# Fitting a nanobody to Bgt-51729

How does a binder cover a greasy patch while satisfying the charges around it? Our site on Bgt-51729, from the powdery mildew fungus Blumeria graminis, poses this problem: a helix and a strand display leucines and aromatic rings beside acidic and basic side chains. The structures and binding effects we discuss are all computed, and none is measured.

The target: MKFLGAASTGAITSLLLLVPAALGTQVYTCYRSQPLSKALIDDLARYATADQVYENDPGYGDRQVHKTHRFSKNKDATGSVDYLIQIVGPQNTIMVFEYSSHSWLECPLS

The starting nanobody: QVQLQESGGGLVQAGGSLRLSCAASGSVSGITQMGWYRQAPGKQREFVAISLDGDTFYAGSVKGRFTISRDNAKNTVYLQMNSLEPEDTAVYYCNVLRRGVSYWGQGTQVTVSA

Modelled complex:
Amino acid sequence: MKFLGAASTGAITSLLLLVPAALGTQVYTCYRSQPLSKALIDDLARYATADQVYENDPGYGDRQVHKTHRFSKNKDATGSVDYLIQIVGPQNTIMVFEYSSHSWLECPLS
Amino acid sequence: QVQLQESGGGLVQAGGSLRLSCAASGSVSGITQMGWYRQAPGKQREFVAISLDGDTFYAGSVKGRFTISRDNAKNTVYLQMNSLEPEDTAVYYCNVLRRGVSYWGQGTQVTVSA
Repeated sequence: MKFLGAASTGAITSLLLLVPAALGTQVYTCYRSQPLSKALIDDLARYATADQVYENDPGYGDRQVHKTHRFSKNKDATGSVDYLIQIVGPQNTIMVFEYSSHSWLECPLS
Repeated sequence: QVQLQESGGGLVQAGGSLRLSCAASGSVSGITQMGWYRQAPGKQREFVAISLDGDTFYAGSVKGRFTISRDNAKNTVYLQMNSLEPEDTAVYYCNVLRRGVSYWGQGTQVTVSA
């Protein structure tokens, strides 16, 4: 499977060690890519829109998805990593997904 | 206080290319993020691309067509826009985040004709 090649796993090239703070530093931990900071996700979520909620998105029909924002992280020698932000439910909860292995995999906040 | 100067906008035919530049001056130490946003007439401002800590991020609508790059020595961020479509027509704004404070340029017009 060509697009499942190891080239996308070069994300560990960064020795930018996220200092694990005892608390207060929250990240979305994704399957393949480096963690995404809560600060970055909060900023990008401000640009979510209602006109790109699609039937093949995770949780469609099961969750009340109000808005989405799609973005990608590009690396020089490898392909991009695609991400999806969903704003869901009555409290406008943010969920983040990484596209991997032909599906959207959740990046839990920790 | 950060001052931002955008340049490189203009009129281009669909399929064409433009390169935007944004130079930051003034109190530029501590800039962590530089990026591009756009606002089309009658629409809300939308995210286009950011450069943050050596990483680049792109809105899905421009992925593969636009490339952000940054020259930290000149405190300048660039946006190479290829395969332009009429839907890319907007005022493009440079944005800089310095020590938690967001600074905006005055914008440069990009117009893509069919």

Numbering runs sequentially along each chain rather than by an antibody scheme. At the outset, the nanobody's CDR2 region makes backbone hydrogen bonds along the target strand from Arg70 to Asn74, while its framework residues Tyr37 and Phe47 rest against the target helix. Each round mutates the template, our best nanobody so far.

## Round 1

Gln33, in CDR1, just grazes Asp43 on the target helix. Does changing Gln33 to Glu weaken or strengthen the association?

The prediction is that it weakens it. No reliable pose emerges, but an acid so near target Asp43 would plausibly be repelled.

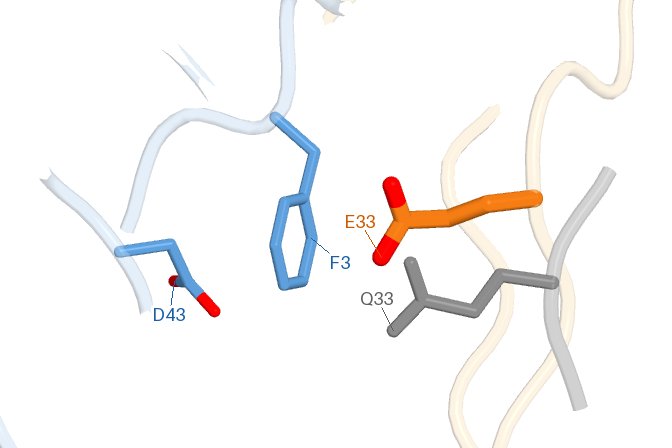
Gln33 to Glu near target Phe3 and Asp43, with the old side chain gray, the new one orange and target residues blue. Dashes in these pictures mark polar contacts in a single prediction; some don't hold up in repeat predictions, and the text doesn't count them.

## Round 2

In CDR2, Asp55 forms a salt bridge with target Lys73, and Phe57 lies against target Leu40, Phe71 and Lys73. Could Asp55 to Trp with Phe57 to Gln boost affinity?

No, predicted binding falls, and the nanobody cannot be placed with confidence. Losing either the charge pair or the nonpolar packing could be responsible.

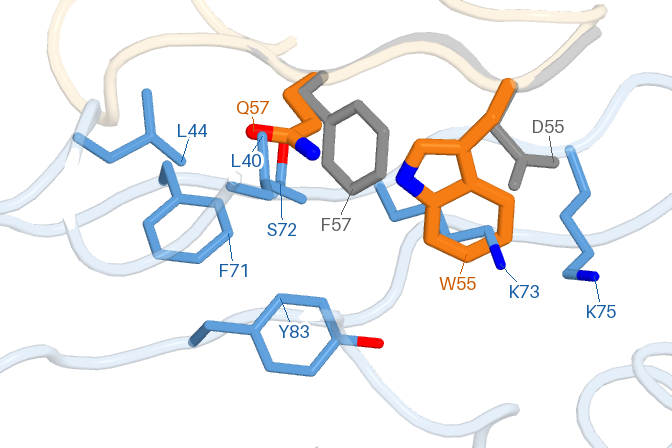
Asp55 to Trp and Phe57 to Gln, overlaid on the template's pose near target Leu40, Phe71 and Lys73.

## Round 3

Leu52, also in CDR2, brushes target Leu40, one of Phe57's partners. Is Leu52 to Tyr with Phe57 to Asn better, worse or the same as the template?

Worse, by prediction, with no trustworthy pose. A small amide may be a poor substitute for the ring, though we cannot separate the mutations.

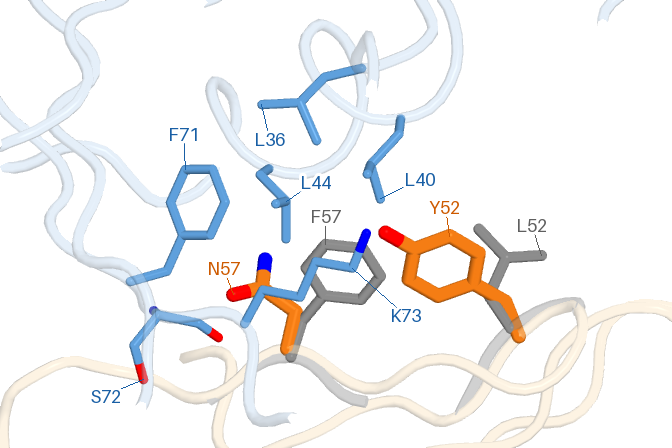
Leu52 to Tyr and Phe57 to Asn, overlaid on the template's pose near target Leu36, Leu40 and Phe71.

## Round 4

Beside Phe57 and its nonpolar patch, the nanobody's Tyr58 pairs its backbone with target Ser72 and leans on target Asn74. Is Phe57 to Leu with Tyr58 to Ile harmful or helpful?

Harmful, the model suggests, and the pose is uncertain. Both replacements are hydrophobic, so perhaps one of these positions needs a particular size or shape.

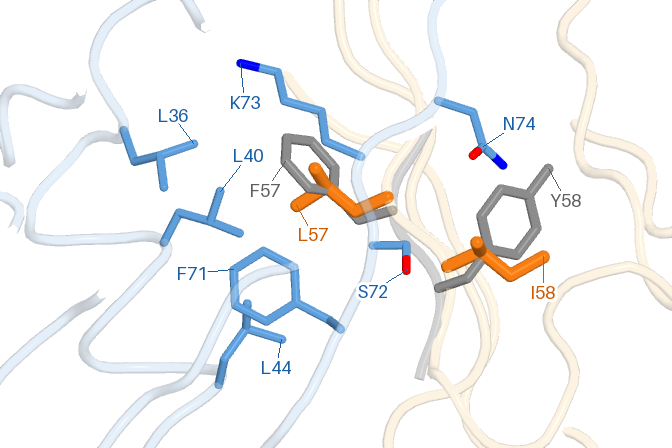
Phe57 to Leu and Tyr58 to Ile near target Leu40, Phe71, Ser72 and Asn74.

## Round 5

What happens to binding with Phe57 to Leu alone, replacing the ring that meets target Leu40, Phe71 and Lys73?

It is expected to go down. There is no dependable structure to inspect, but this mutation suffices for a loss. Leucine probably cannot match the broad, flat face of an aromatic ring.

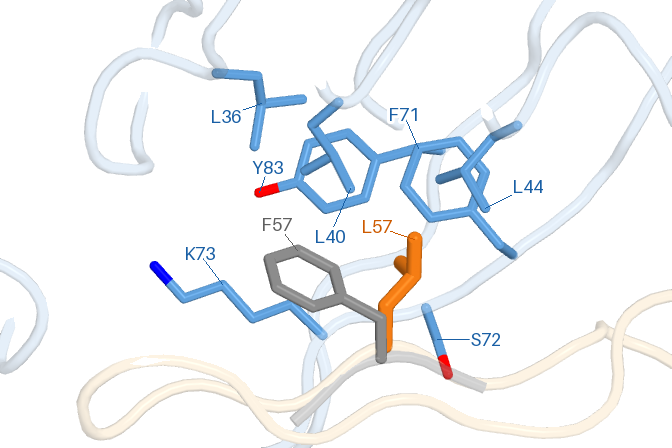
Phe57 to Leu, overlaid on the template's pose near target Leu40, Phe71 and Lys73.

## Round 6

Ile50 and Leu52 of CDR2 both skim target Leu40. Is Ile50 to His with Leu52 to Met worse at binding than the template?

Yes, it is predicted to be worse. Polar histidine may sit poorly beside a leucine, but without a credible pose, contacts cannot settle the cause.

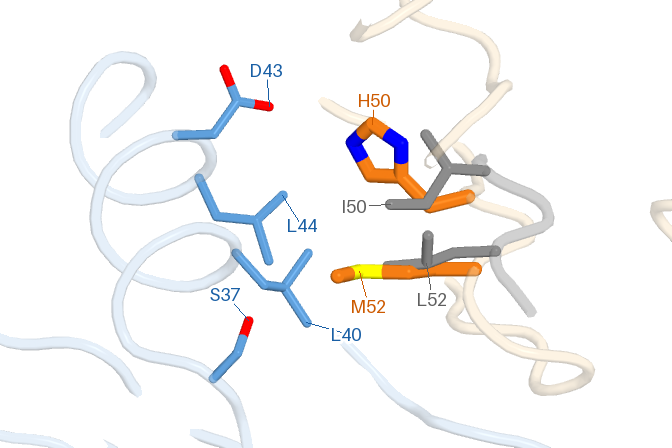
Ile50 to His and Leu52 to Met near target Leu40, Asp43 and Leu44.

## Round 7

Leu52 scarcely reaches target Leu40, while Tyr58 meets target Ser72 and Asn74. Does Leu52 to Phe with Tyr58 to Leu weaken or strengthen the association?

It weakens it in the calculation, leaving the geometry in doubt. Crowding at position 52 and lost packing at 58 are both possible. The starting nanobody remains our template.

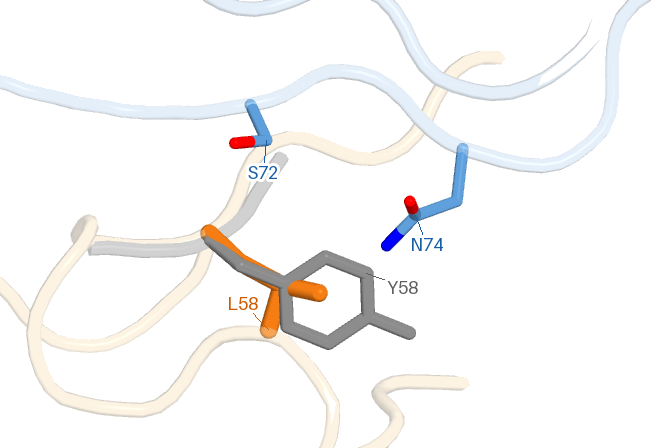
Tyr58 to Leu beside target Ser72 and Asn74.

## Round 8

Recall that Gln33 grazes target Asp43 and Phe57 covers target Leu40, Phe71 and Lys73. Could Gln33 to Arg with Phe57 to Tyr boost affinity?

Yes, predicted binding rises greatly, and this becomes the template. Arg33 forms a salt bridge with target Asp43, while Tyr57 keeps the old ring's partners. The new charge pair is a tempting explanation, although this round isolates neither mutation.

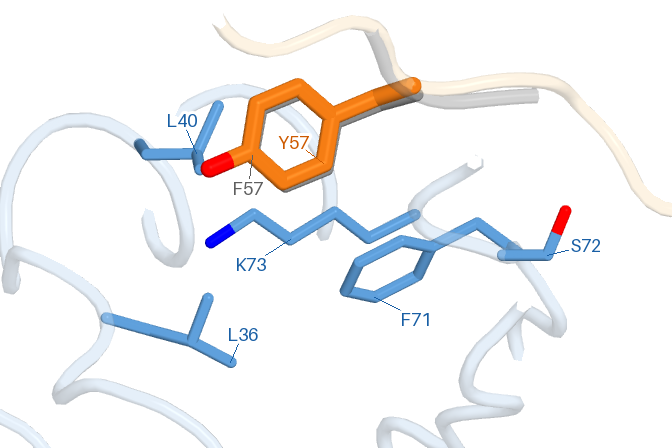
Phe57 to Tyr among target Leu36, Leu40, Phe71 and Lys73.

## Round 9

Tyr57 now covers that patch, and Tyr58 still meets target Ser72 and Asn74. Is Tyr57 to Phe with Tyr58 to Arg better, worse or the same?

Better, by prediction, and both mutations carry forward. Phe57 additionally reaches target Leu36. Arg58 keeps the backbone bond to target Ser72 but gives up the packing on Asn74. The hydroxyl at 57 seems dispensable, though either mutation could supply the gain.

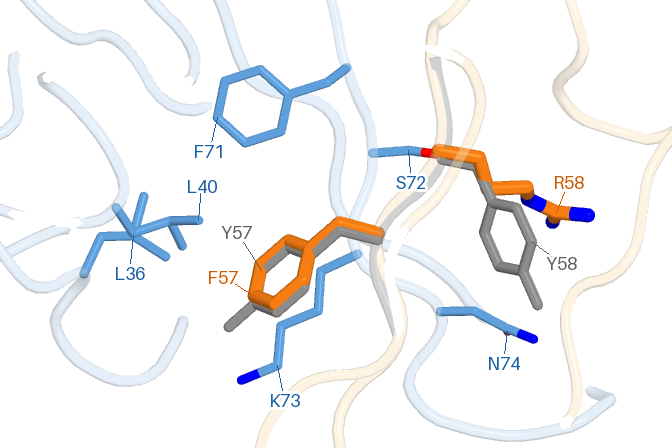
Tyr57 to Phe and Tyr58 to Arg near target Leu36, Phe71, Ser72 and Asn74.

## Round 10

Arg33 and Asp55 form salt bridges with target Asp43 and Lys73, respectively. Is Arg33 to Gln with Asp55 to Glu harmful or helpful?

Very harmful, according to the model. Glu55 still pairs with target Lys73, and nanobody Lys63 gains packing on target Asp82, but Gln33 hardly reaches target Asp43. That lost bridge is the likelier cause, though the longer acid may contribute.

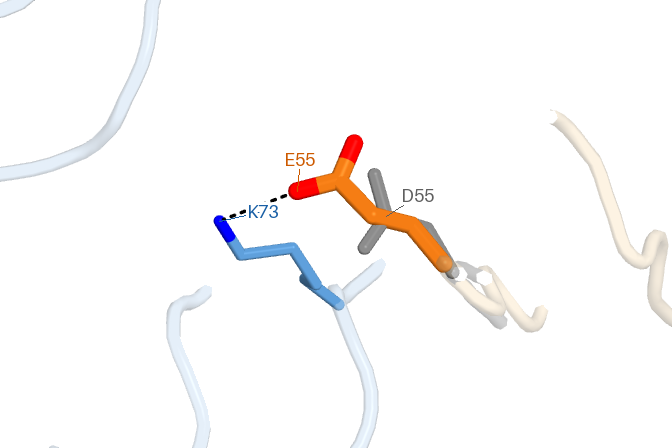
Asp55 to Glu beside target Lys73.

## Round 11

Asp55 both rests against target Lys73 and pairs with its charge. What happens to binding when we change Asp55 to Asn?

It is expected to drop sharply. Asn55 keeps the packing but loses the salt bridge. Since the side chains are nearly the same size, we can infer that charge matters here.

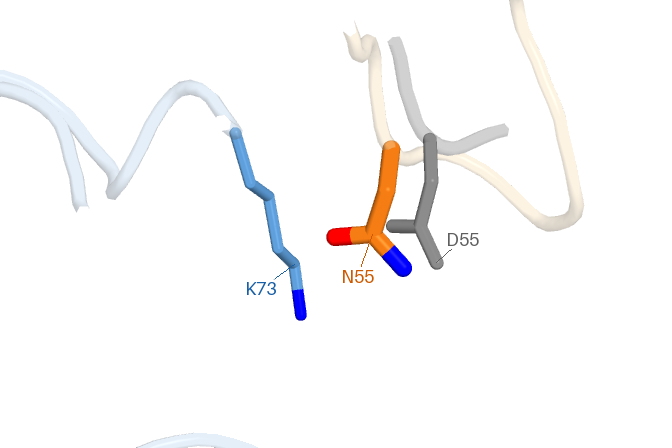
Asp55 to Asn beside target Lys73.

## Round 12

Phe57 nestles among target Leu36, Leu40, Phe71 and Lys73, and Arg58's backbone bonds to target Ser72. Is Phe57 to Glu with Arg58 to Glu worse than the template?

Yes, predicted binding is far worse, with no convincing pose. Burying a carboxylate in the nonpolar patch would probably be costly, and the charge reversal at 58 may add to that.

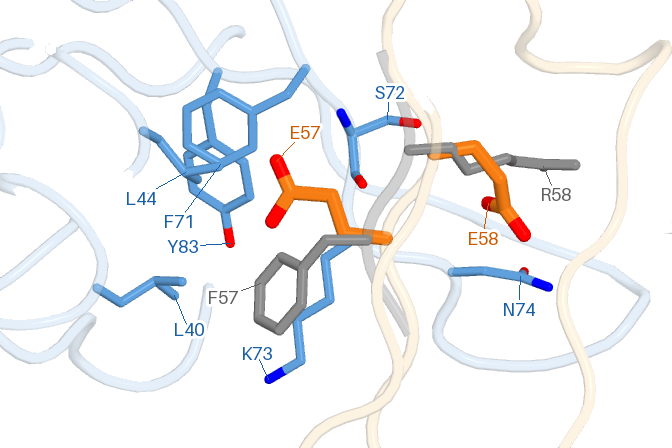
Phe57 to Glu and Arg58 to Glu, overlaid on the template's pose near target Leu40, Phe71 and Ser72.

## Round 13

Arg33 pairs with target Asp43, while Ala59 of CDR2 lightly touches target Arg70 and Phe71. Does Arg33 to Val with Ala59 to Tyr weaken or strengthen the association?

It greatly weakens the computed association, and the pose is unresolved. Valine cannot make the salt bridge and tyrosine may crowd the strand, so either could be at fault.

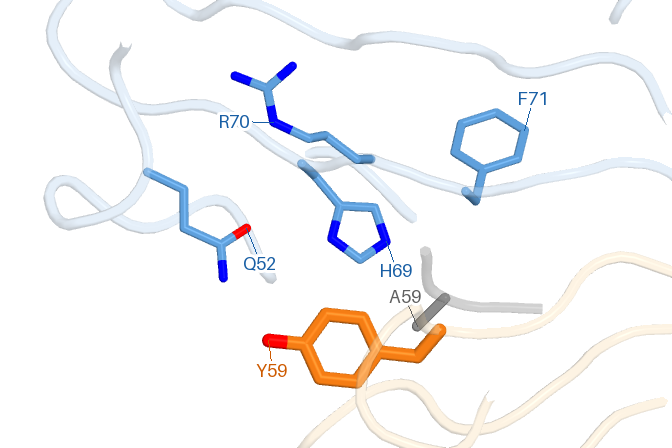
Ala59 to Tyr near target His69, Arg70 and Phe71.

## Round 14

The template's Ala59 makes only glancing contact with target Arg70 and Phe71. Could Ala59 to Asp boost affinity?

Yes, it is predicted to, and Asp59 joins the template. It forms a hydrogen bond with target His69. A short polar side chain apparently engages a partner that a methyl group leaves unused.

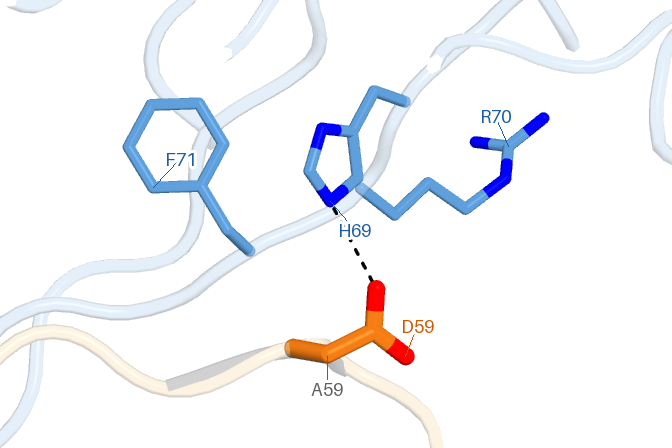
Ala59 to Asp near target His69, Arg70 and Phe71.

## Round 15

Asp59 now bonds to target His69, and Phe57 covers the nonpolar patch. Is Phe57 to Pro with Asp59 to Ala better, worse or the same?

Far worse, by prediction, and the pose shifts. Pro57 touches target Leu40, Leu44 and Phe71, while Ala59 loses the hydrogen bond and merely brushes target Ser72. Backbone bonds to target Arg70 and Asn74 vanish, as does nanobody Phe47's contact with target Tyr47. Despite some new packing on the helix, Arg33 lands near a like charge, target Arg46. Proline may disrupt the strand pairing, compounding the loss of Asp59.

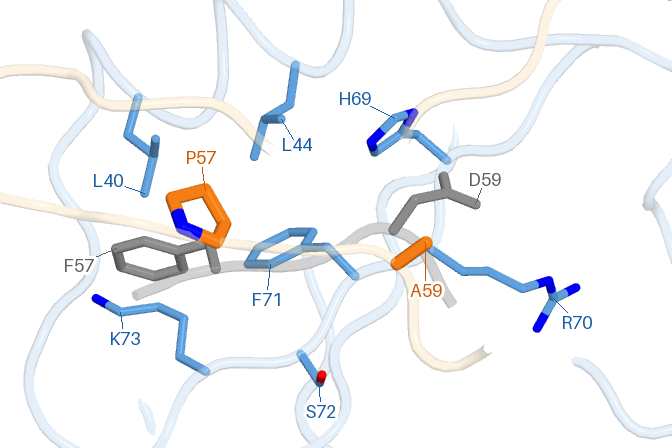
Phe57 to Pro and Asp59 to Ala near target Leu40, Leu44, His69 and Phe71.

## Round 16

Phe57 sits against target Leu36, Leu40, Phe71 and Lys73. Is Phe57 to Lys harmful or helpful?

Severely harmful in the model, which finds no secure placement. Lysine presumably sacrifices the ring's packing while bringing a positive charge close to target Lys73.

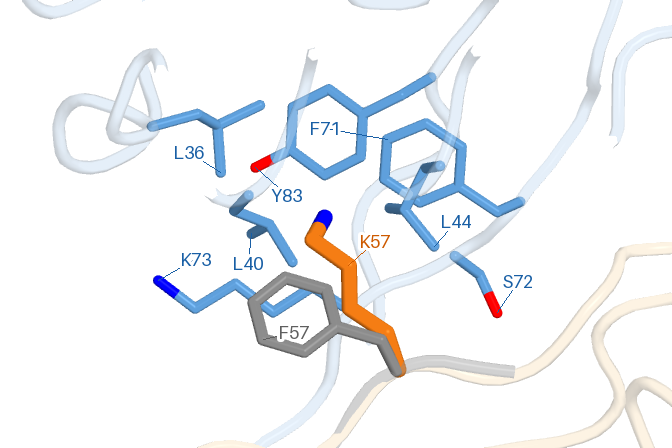
Phe57 to Lys, overlaid on the template's pose near target Leu40, Phe71 and Lys73.

## Round 17

Thr56 of CDR2 hydrogen bonds to the backbone and side chain of target Asn74, and Asp59 bonds to target His69. What happens to binding with Thr56 to Glu and Asp59 to Ile?

It is expected to go down. Glu56 gains packing on target Asn74 and keeps the backbone pairing, but loses threonine's side-chain bond to that backbone. Ile59 touches target His69 without bonding. The added packing seemingly fails to repay the lost hydrogen bonds.

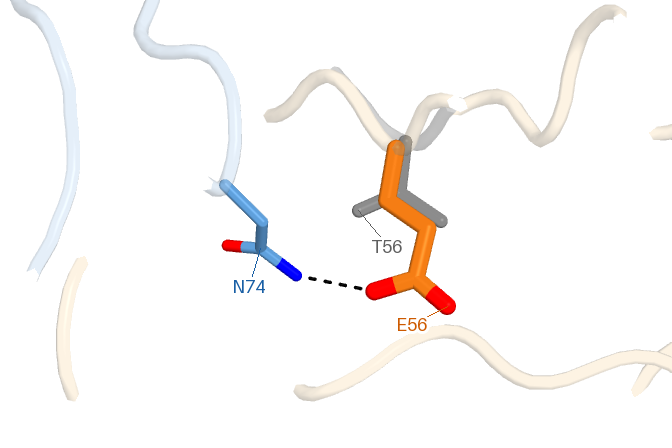
Thr56 to Glu beside target Asn74.

## Round 18

Phe57 occupies the patch around target Leu40 and Phe71, and Arg58 pairs with target Ser72. Is Phe57 to Lys with Arg58 to Tyr worse than the template?

Yes, far worse in predicted binding, and no pose can be trusted. Lys57 alone is already damaging in the model, and restoring Tyr58 evidently does not rescue it.

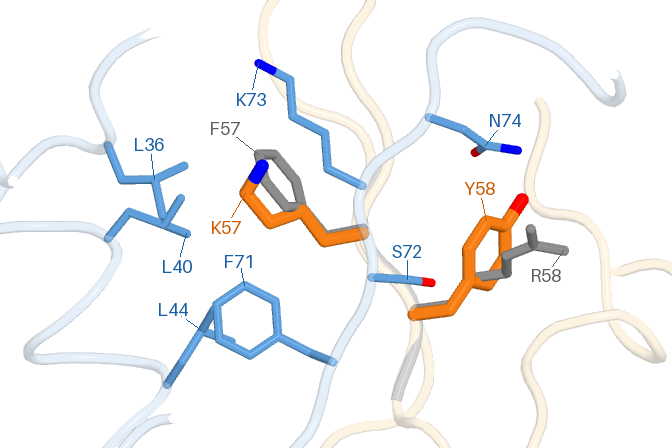
Phe57 to Lys and Arg58 to Tyr, overlaid on the template's pose near target Leu40, Phe71, Ser72 and Asn74.

## What does this target want?

The best design comes from round 14. It carries Gln33 to Arg, Tyr58 to Arg and Ala59 to Asp, has a confidently modelled interface, and is predicted to bind far better than the start.

Its sequence: QVQLQESGGGLVQAGGSLRLSCAASGSVSGITRMGWYRQAPGKQREFVAISLDGDTFRDGSVKGRFTISRDNAKNTVYLQMNSLEPEDTAVYYCNVLRRGVSYWGQGTQVTVSA

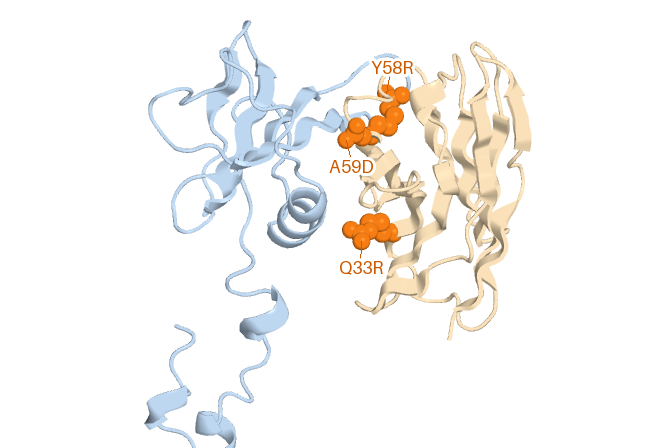
The final complex, with the target pale blue, the nanobody pale orange and side chains that differ from the start as orange spheres.

The predictions favor an aromatic ring at nanobody position 57, against the target's leucines and Phe71. Around it they favor matched polar partners: Arg33 for target Asp43, Asp55 for target Lys73, and Asp59 for target His69. The backbones of nanobody Thr56, Arg58 and Gly60 hold the target strand, although Arg58's own benefit is never isolated. Framework Tyr37, Phe47 and Lys63 add contacts that no round tests.

The predictions argue against replacing the ring at 57 with an aliphatic or charged side chain, neutralizing Asp55, or placing an acid opposite target Asp43. Less directly, they also advise keeping proline out of the paired strand.